Changing a nanobody against a Streptomyces carrier domain

The target is a carrier domain-containing protein from Streptomyces.

Target sequence: MDHRWIRSLLDGLVEDQTIQTLCDRYDEYKDVPLRQVGLESVQVMGLVLRMESEFGKEIDYETFDLADVSTLTRAARYLGVD

Starting nanobody, numbered sequentially along the chain: EVQLVESGGGLVQAGGSLGLSCSASGLTVGSDPMGWYRQAPGKQREFVARIYILGSTKYADTVKGRFTISRDNAKNTVYLQMNSLKPEDTAVYYCSSTDGNDNTYWGQGTLVTVSS

A model of the two together, with the target as the first chain:
Amino acid sequence: MDHRWIRSLLDGLVEDQTIQTLCDRYDEYKDVPLRQVGLESVQVMGLVLRMESEFGKEIDYETFDLADVSTLTRAARYLGVD
Amino acid sequence: EVQLVESGGGLVQAGGSLGLSCSASGLTVGSDPMGWYRQAPGKQREFVARIYILGSTKYADTVKGRFTISRDNAKNTVYLQMNSLKPEDTAVYYCSSTDGNDNTYWGQGTLVTVSS
């Protein structure tokens, strides 16, 4: 797996080298909270917008739980890209 | 018990340089993001720099190009190298860490005074 979906999700939201490391060492970092690698709360809105625009997810902001996308594993499950 | 202990603060002339250190115990530097904040008299504490677990860094706009955050995981220590210091950099500098549960830990602070 080349994990290209990670770059589609995170490009511009964290440093490029961080994205490359997450892609290259996915099994090592897939369950690490994304805020620990540089996805701050300000960038989370960009993440949600990216999920809608790039992945076609319809997000109900009243019920959406940010924990569902807090790690790559959770985001992959939410997006259906496992 | 988490403890963060800053050192290296002092009096320095404008244009000069100063290196701060933050020794950690009760946590592992490199396993959580580490950062520096500062508070000038009469102002709110403000962000200065942060280093994330994969080594990426973030800086406040007011210090970009002049300050460098780094770490030595073997010594469990985080550093802030401050160059081209200005009187506006005068503040108490605090080391910080935020764990995976969003608990934030603070050191006692070290005073940096930059004279003109």
């Amino acid at each position: 797996m080349d994990h290209r979906w990670i770059r589609s999700l995170l490009d511009g939201l964290v440093e490029d080298q961080t994205i490359q490391t997450l892609c290259d060492r996915y099994d090592e970092y897939k369950d690490v909270p994304l805020r620990q690698v540089g996805l701050e709360s300000v960038q989370v809105m960009g993440l949600v917008l990216r999920m809608e625009s790039e992945f076609g997810k319809e997000i109900d902001y009243e019920t959406f739980d940010l924990a569902d996308v807090s790690t790559l594993t959770r985001a992959a499950r939410y997006l259906g890209v496992d | 018990e988490v403890q963060l202990v800053e050192s290296g603060g002092g009096l320095v002339q404008a244009g000069g340089s100063l290196g701060l250190s933050c020794s950690a115990s009760g946590l592992t530097v490199g396993s959580d993001p580490m950062g520096w904040y500062r508070q000038a008299p009469g102002k709110q504490r403000e962000f200065v720099a942060r280093i994330y677990i994969l080594g990426s860094t973030k800086y406040a706009d007011t210090v970009k190009g002049r300050f460098t955050i780094s770490r030595d995981n073997a010594k469990n220590t985080v550093y802030l190298q401050m160059n081209s210091l200005k009187p506006e950099d005068t503040a108490v500098y605090y080391c910080s860490s935020t764990d995976g549960n969003d608990n934030t830990y603070w050191g006692q602070g070290t005073l940096v005074t930059v004279s003109s």

All structures and binding outcomes here come from computed predictions, not measurements.

Does the S56I, K58I, G100K, N101D variant outperform the starting design at binding? Prediction: no, it underperforms badly. Originally, S56 in CDR2 rests against target E15, and the backbone of G100 in CDR3 hydrogen-bonds to target R35. K58 and N101 only graze target E40 and R35, respectively. The variant cannot be placed reliably, so the cause is unclear. The starting design remains the reference, the design to beat.

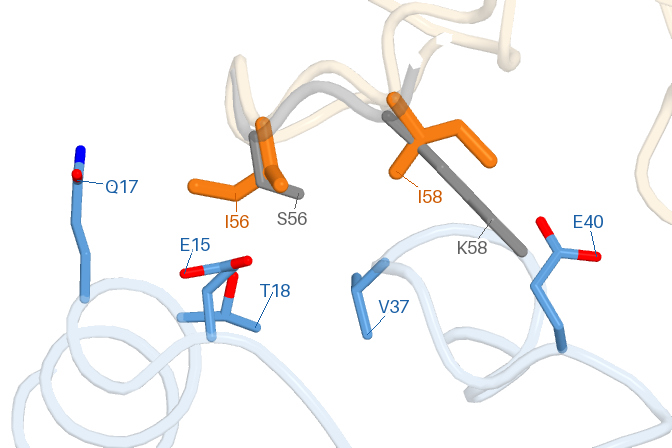
S56I and K58I near target E15 and E40, with old side chains gray, new ones orange and target residues blue. Each close-up shows one of several predicted models, with close polar atoms joined by dashes; a bond that most other predictions lack is treated as absent in the text.

After P33M, R50W, Y52W and D102T, does the binder hold the target more or less avidly? Prediction: less avidly, it seems. Binder P33 in CDR1 sits against target Q36, while Y52 covers target Q36, V37, G38 and E40. R50 and D102 form salt bridges with target E40 and R35, respectively. The new pose is uncertain, but giving up those charge pairs is plausibly costly.

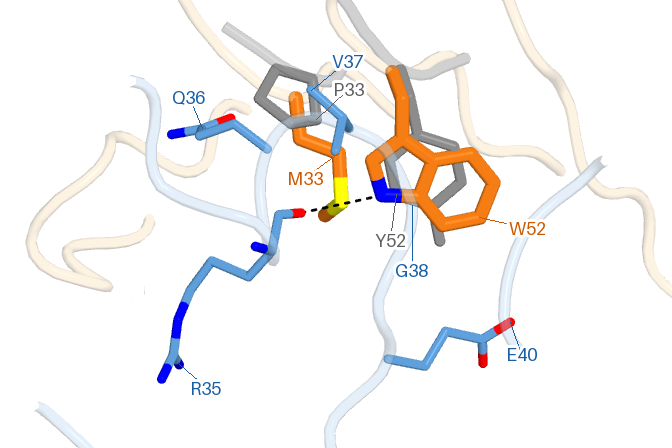
Y52W and P33M beside target Q36, V37 and E40.

Is the D32N, G100S variant a stronger binder than the reference? Prediction: yes, stronger. N32 loses the hydrogen bond that D32 makes to target Q36. However, S100 keeps the backbone bond to target R35 and adds contact with target P33, and binder D99 gains a backbone bond to R35. A better-seated CDR3 may explain the gain, though neither change is tested alone. This becomes the reference.

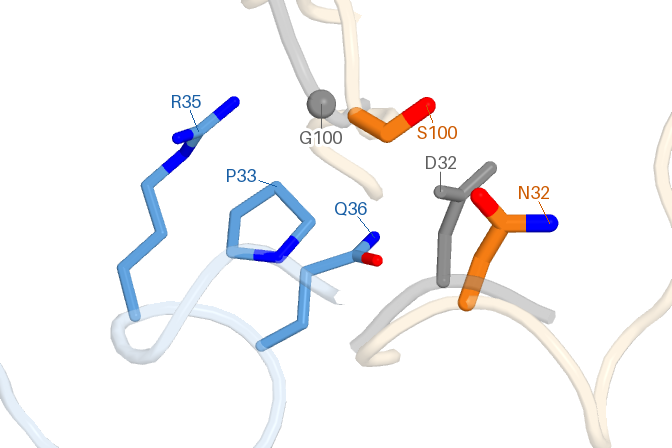
G100S and D32N with target P33, R35 and Q36.

Do L54I and D102E weaken or strengthen binding? Prediction: they weaken it sharply. L54 nestles among target T21, L22, Y29 and V37, a largely hydrophobic pocket. Isoleucine branches closer to the backbone, and glutamate lengthens the side chain that pairs with target R35. Either could spoil the fit, but no dependable pose emerges.

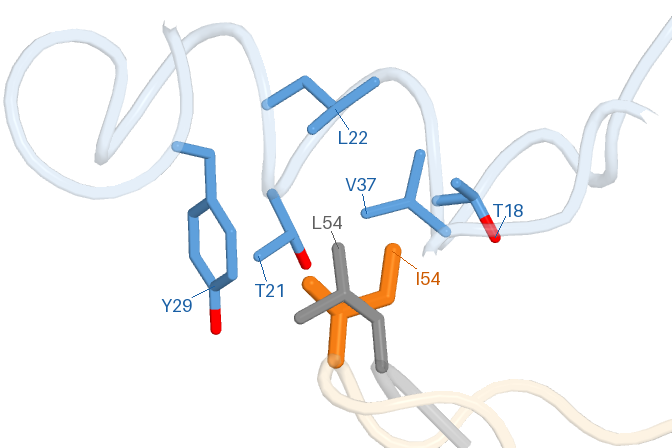
L54I among target T21, L22, Y29 and V37.

How does L54Y fare against the reference? Prediction: much worse. Leucine's fit against target T21, L22, Y29 and V37 gives way to an unresolved pose. This step isolates position 54 and suggests that the pocket suits a compact aliphatic side chain better than a large ring with a hydroxyl.

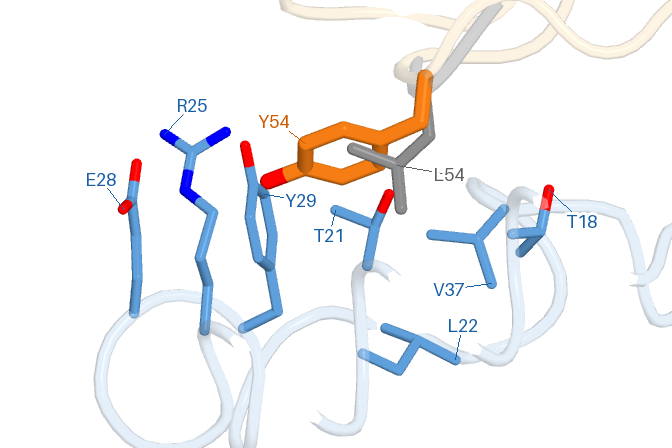
L54Y laid onto the earlier design's pose, near target L22, R25 and Y29.

Does the R50Y, L54Y variant outperform the reference? Prediction: no, it falls far short. It gives up both the leucine and the charge that pairs with target E40, and its placement is unreliable. L54Y alone already fares as poorly, so this says little about position 50.

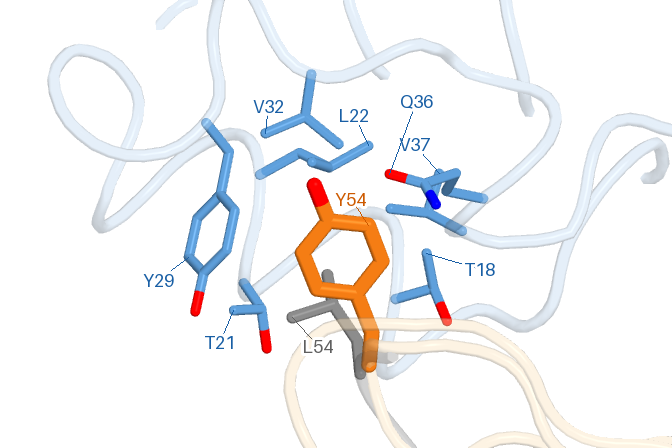
L54Y laid onto the earlier design's pose, with target T21, L22, Y29 and V37.

After Y52L and D102E, is binding more or less avid? Prediction: far less avid, it seems. Leucine lacks the flat ring that lies across target Q36, V37 and G38, and the hydroxyl available to target E40. The aspartate facing target R35 is also lengthened. Without a trustworthy pose, these effects cannot be separated.

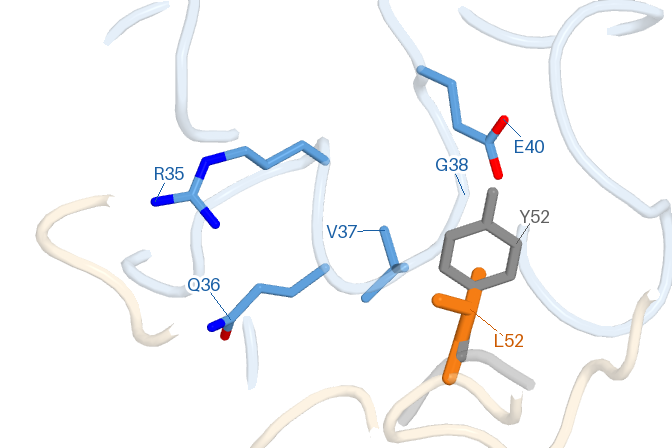
Y52L beside target Q36, V37, G38 and E40.

Is the I53N variant a stronger binder? Prediction: no, weaker. This CDR2 position keeps its backbone-to-backbone hydrogen bond with target Q36, and both N53 and binder N32 add hydrogen bonds to Q36. Yet isoleucine's contact with target V37 disappears. Nonpolar packing appears to be worth more here than extra polar bonds.

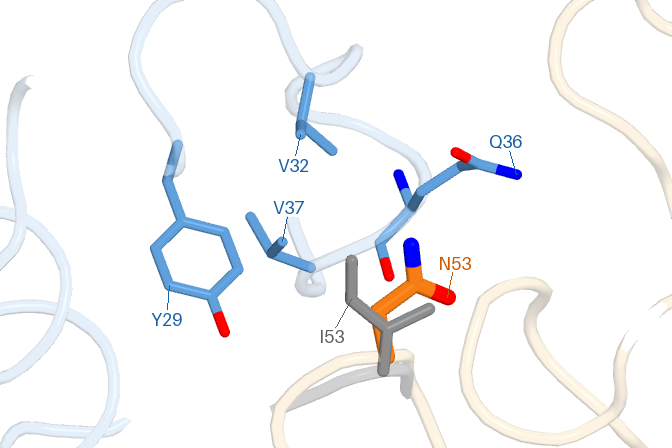
I53N near target Y29, Q36 and V37.

Do P33T, Y52E, I53H and S100E weaken or strengthen binding? Prediction: they weaken it greatly. In the reference, binder P33, Y52 and I53 all lean on target Q36, while S100 meets target P33 and R35. The variant has no clear placement. Stripping nonpolar surface and putting a negative charge near target E40 are plausible causes.

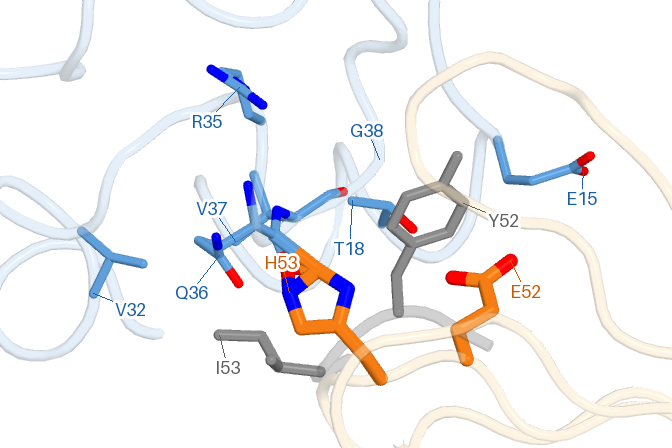
Y52E and I53H around target Q36, V37 and G38.

How does the Y52F, L54I, S56T, D99N variant fare? Prediction: much worse. The changes look conservative, but they involve residues contacting target E40, the pocket, E15 and R35, in that order. No reliable pose results. L54I recurs from an earlier steep loss, which makes it a suspect without proving it responsible.

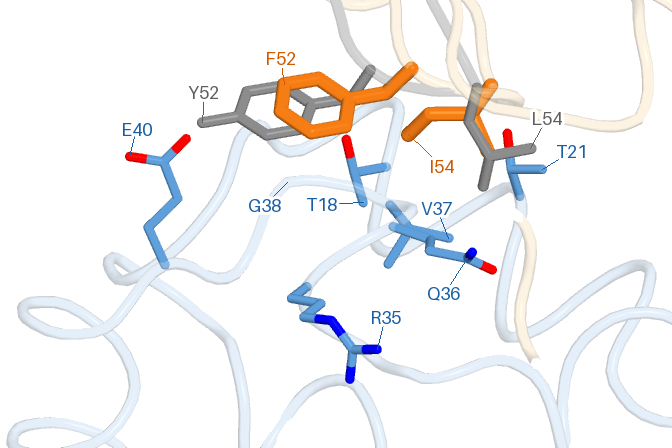
Y52F and L54I with target T21, Q36, V37 and E40.

Does the P33V variant outperform the reference? Prediction: yes, it outperforms. Valine rests against target Q36 as proline does. Elsewhere, binder T98 gains a backbone hydrogen bond to Q36, while D99 loses its bond to target R35. Replacing the rigid proline may let the loops settle differently, though the contacts alone do not explain the gain. This is the new reference.

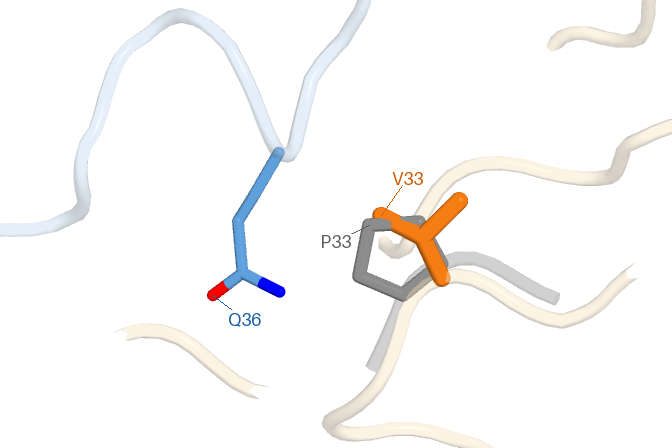
P33V beside target Q36.

After N32T, I53T, D99N and D102G, is binding more or less avid? Prediction: far less avid, it seems. N32 and D99 only brush target Q36, but I53 contacts target Q36 and V37, and D102 pairs with target R35. The new pose is uncertain. Shrinking the isoleucine and removing that charge are the likelier causes.

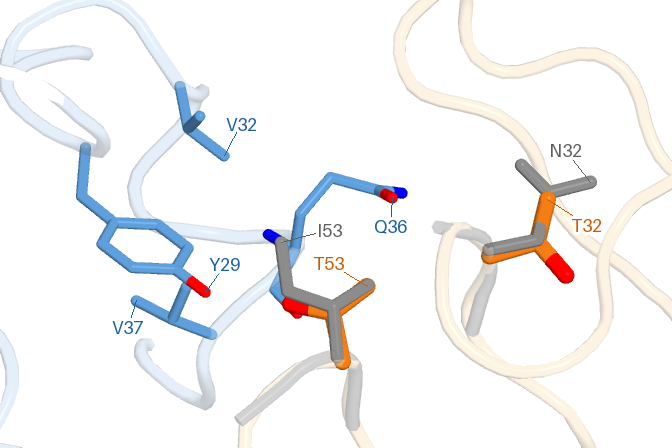
I53T and N32T near target V32, Q36 and V37.

Is the S31D, Y52F, I53V, D102F variant a stronger binder? Prediction: no, weaker. Position 31 remains at the fringe of target Q36. F52 preserves the ring's packing but drops the hydrogen bond to target E40, and the shorter V53 no longer reaches target V37. F102 lies against target P33 and R35 but cannot form a salt bridge. Any of these losses could contribute.

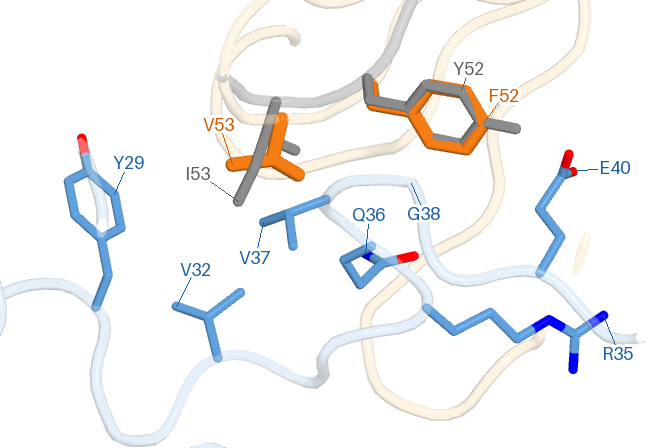
Y52F and I53V with target Q36, V37, G38 and E40.

Do S31N, Y52F, S100N and N101D weaken or strengthen binding? Prediction: they strengthen it. N100 keeps serine's contacts with target P33 and R35, and its longer amide side chain may account for a new hydrogen bond to target Q36. Binder I53 now reaches target Y29, and D99 regains its backbone bond to R35. Positions 31 and 101 remain peripheral. F52 keeps its packing without bonding to target E40, so the hydroxyl seems dispensable in this setting. All four changes enter the reference, with the credit undivided.

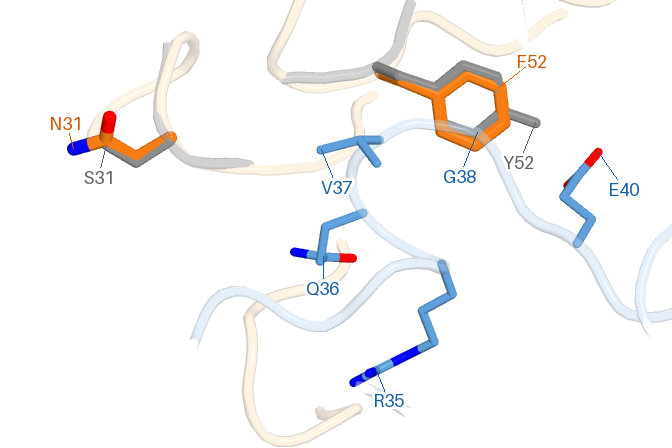
Y52F and S31N near target R35, Q36 and E40.

How does the L54Q, T57S variant fare? Prediction: much worse. Q54 hydrogen-bonds to target T18 and the backbone of target V37, but loses leucine's contact with target T21 and L22. Binder I53 also leaves target Y29 and V37, and S56 leaves target E15. Position 57 only skims E15 either way, so the likelier cause is a polar amide unsettling CDR2 at the pocket.

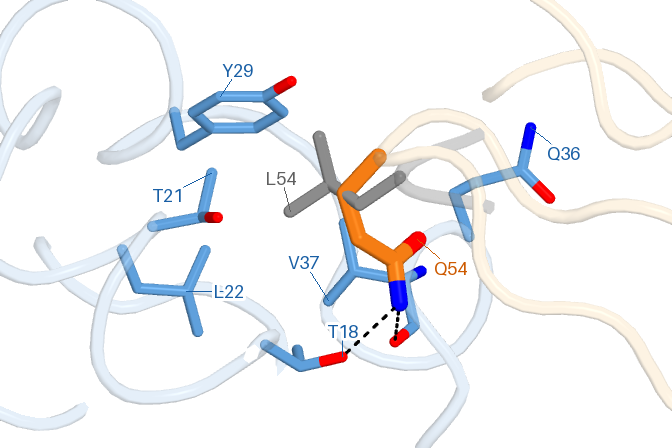
L54Q among target T18, T21, L22, Y29 and V37.

Does the V33I, R50N, L54E, D102I variant outperform the reference? Prediction: no, it underperforms by a wide margin. It enlarges the residue against target Q36, removes the charges paired with target E40 and R35, and introduces an acid at the pocket position. Several of these look unfavorable, but the pose is too uncertain to say which matters most.

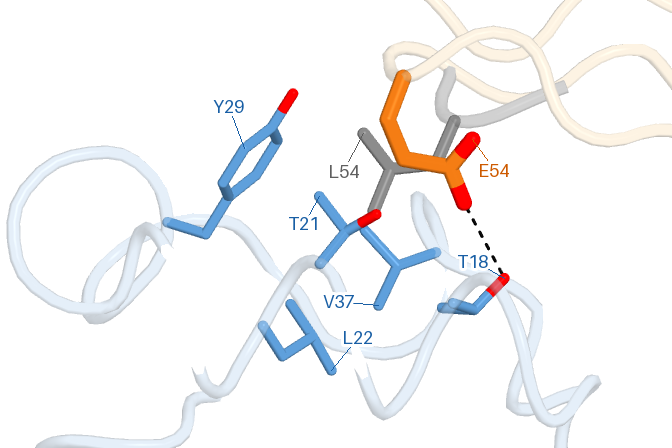
L54E with target T21, L22, Y29 and V37.

After R50K, I53L, L54V and D102G, is binding more or less avid? Prediction: far less avid, it seems. K50 retains the salt bridge to target E40. However, L53 loses target Y29 and V37, V54 trades target L22 for T18, and G102 gives up the salt bridge to target R35. Binder S56 and D99 also lose their holds on target E15 and R35. Staying hydrophobic at 53 and 54 does not preserve the contacts in this combination.

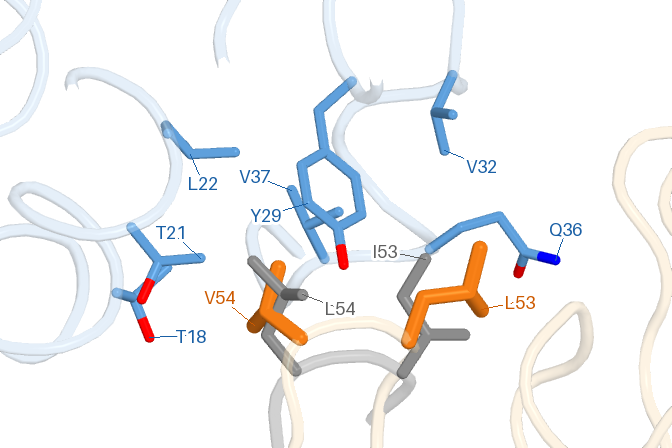
L54V and I53L among target T18, L22, Y29 and V37.

The best design overall is the reference carrying S31N, D32N, P33V, Y52F, G100N and N101D. It is predicted to bind far better than the start, with a confidently modelled interface.

Final sequence: EVQLVESGGGLVQAGGSLGLSCSASGLTVGNNVMGWYRQAPGKQREFVARIFILGSTKYADTVKGRFTISRDNAKNTVYLQMNSLKPEDTAVYYCSSTDNDDNTYWGQGTLVTVSS

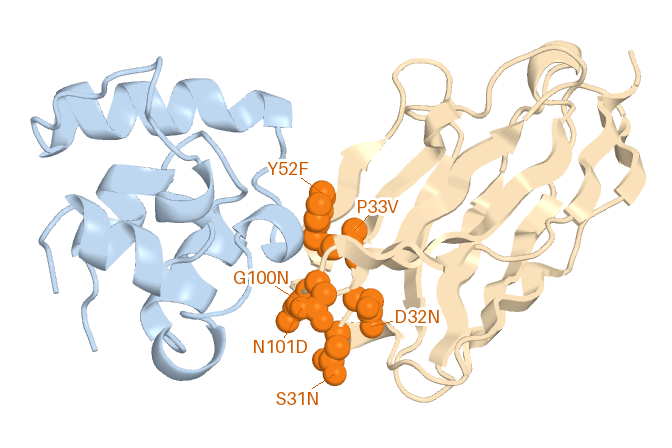
The final complex, with the target pale blue, the binder pale orange and side chains that differ from the start as orange spheres.

For this target, the predictions favor a hydrophobic CDR2 with a precise shape. That means leucine at 54 against target T21, L22, Y29 and V37, isoleucine at 53 with its backbone bonded to target Q36, and phenylalanine or tyrosine at 52 over target Q36 to G38. Nearby, binder S56 rests on target E15.

Around this core, they favor valine at 33 against target Q36, and CDR3 hydrogen bonds from T98, D99 and N100 to the target's R35 and Q36 segment. Complementary charges complete the modelled interface, with binder R50 and K58 facing target E40 and binder D102 facing target R35. Every variant altering those charged residues ranks lower, though always alongside other changes. Above all, the predictions argue against a bulky ring at 54 and against trading nonpolar packing at 53 or 54 for extra hydrogen bonds.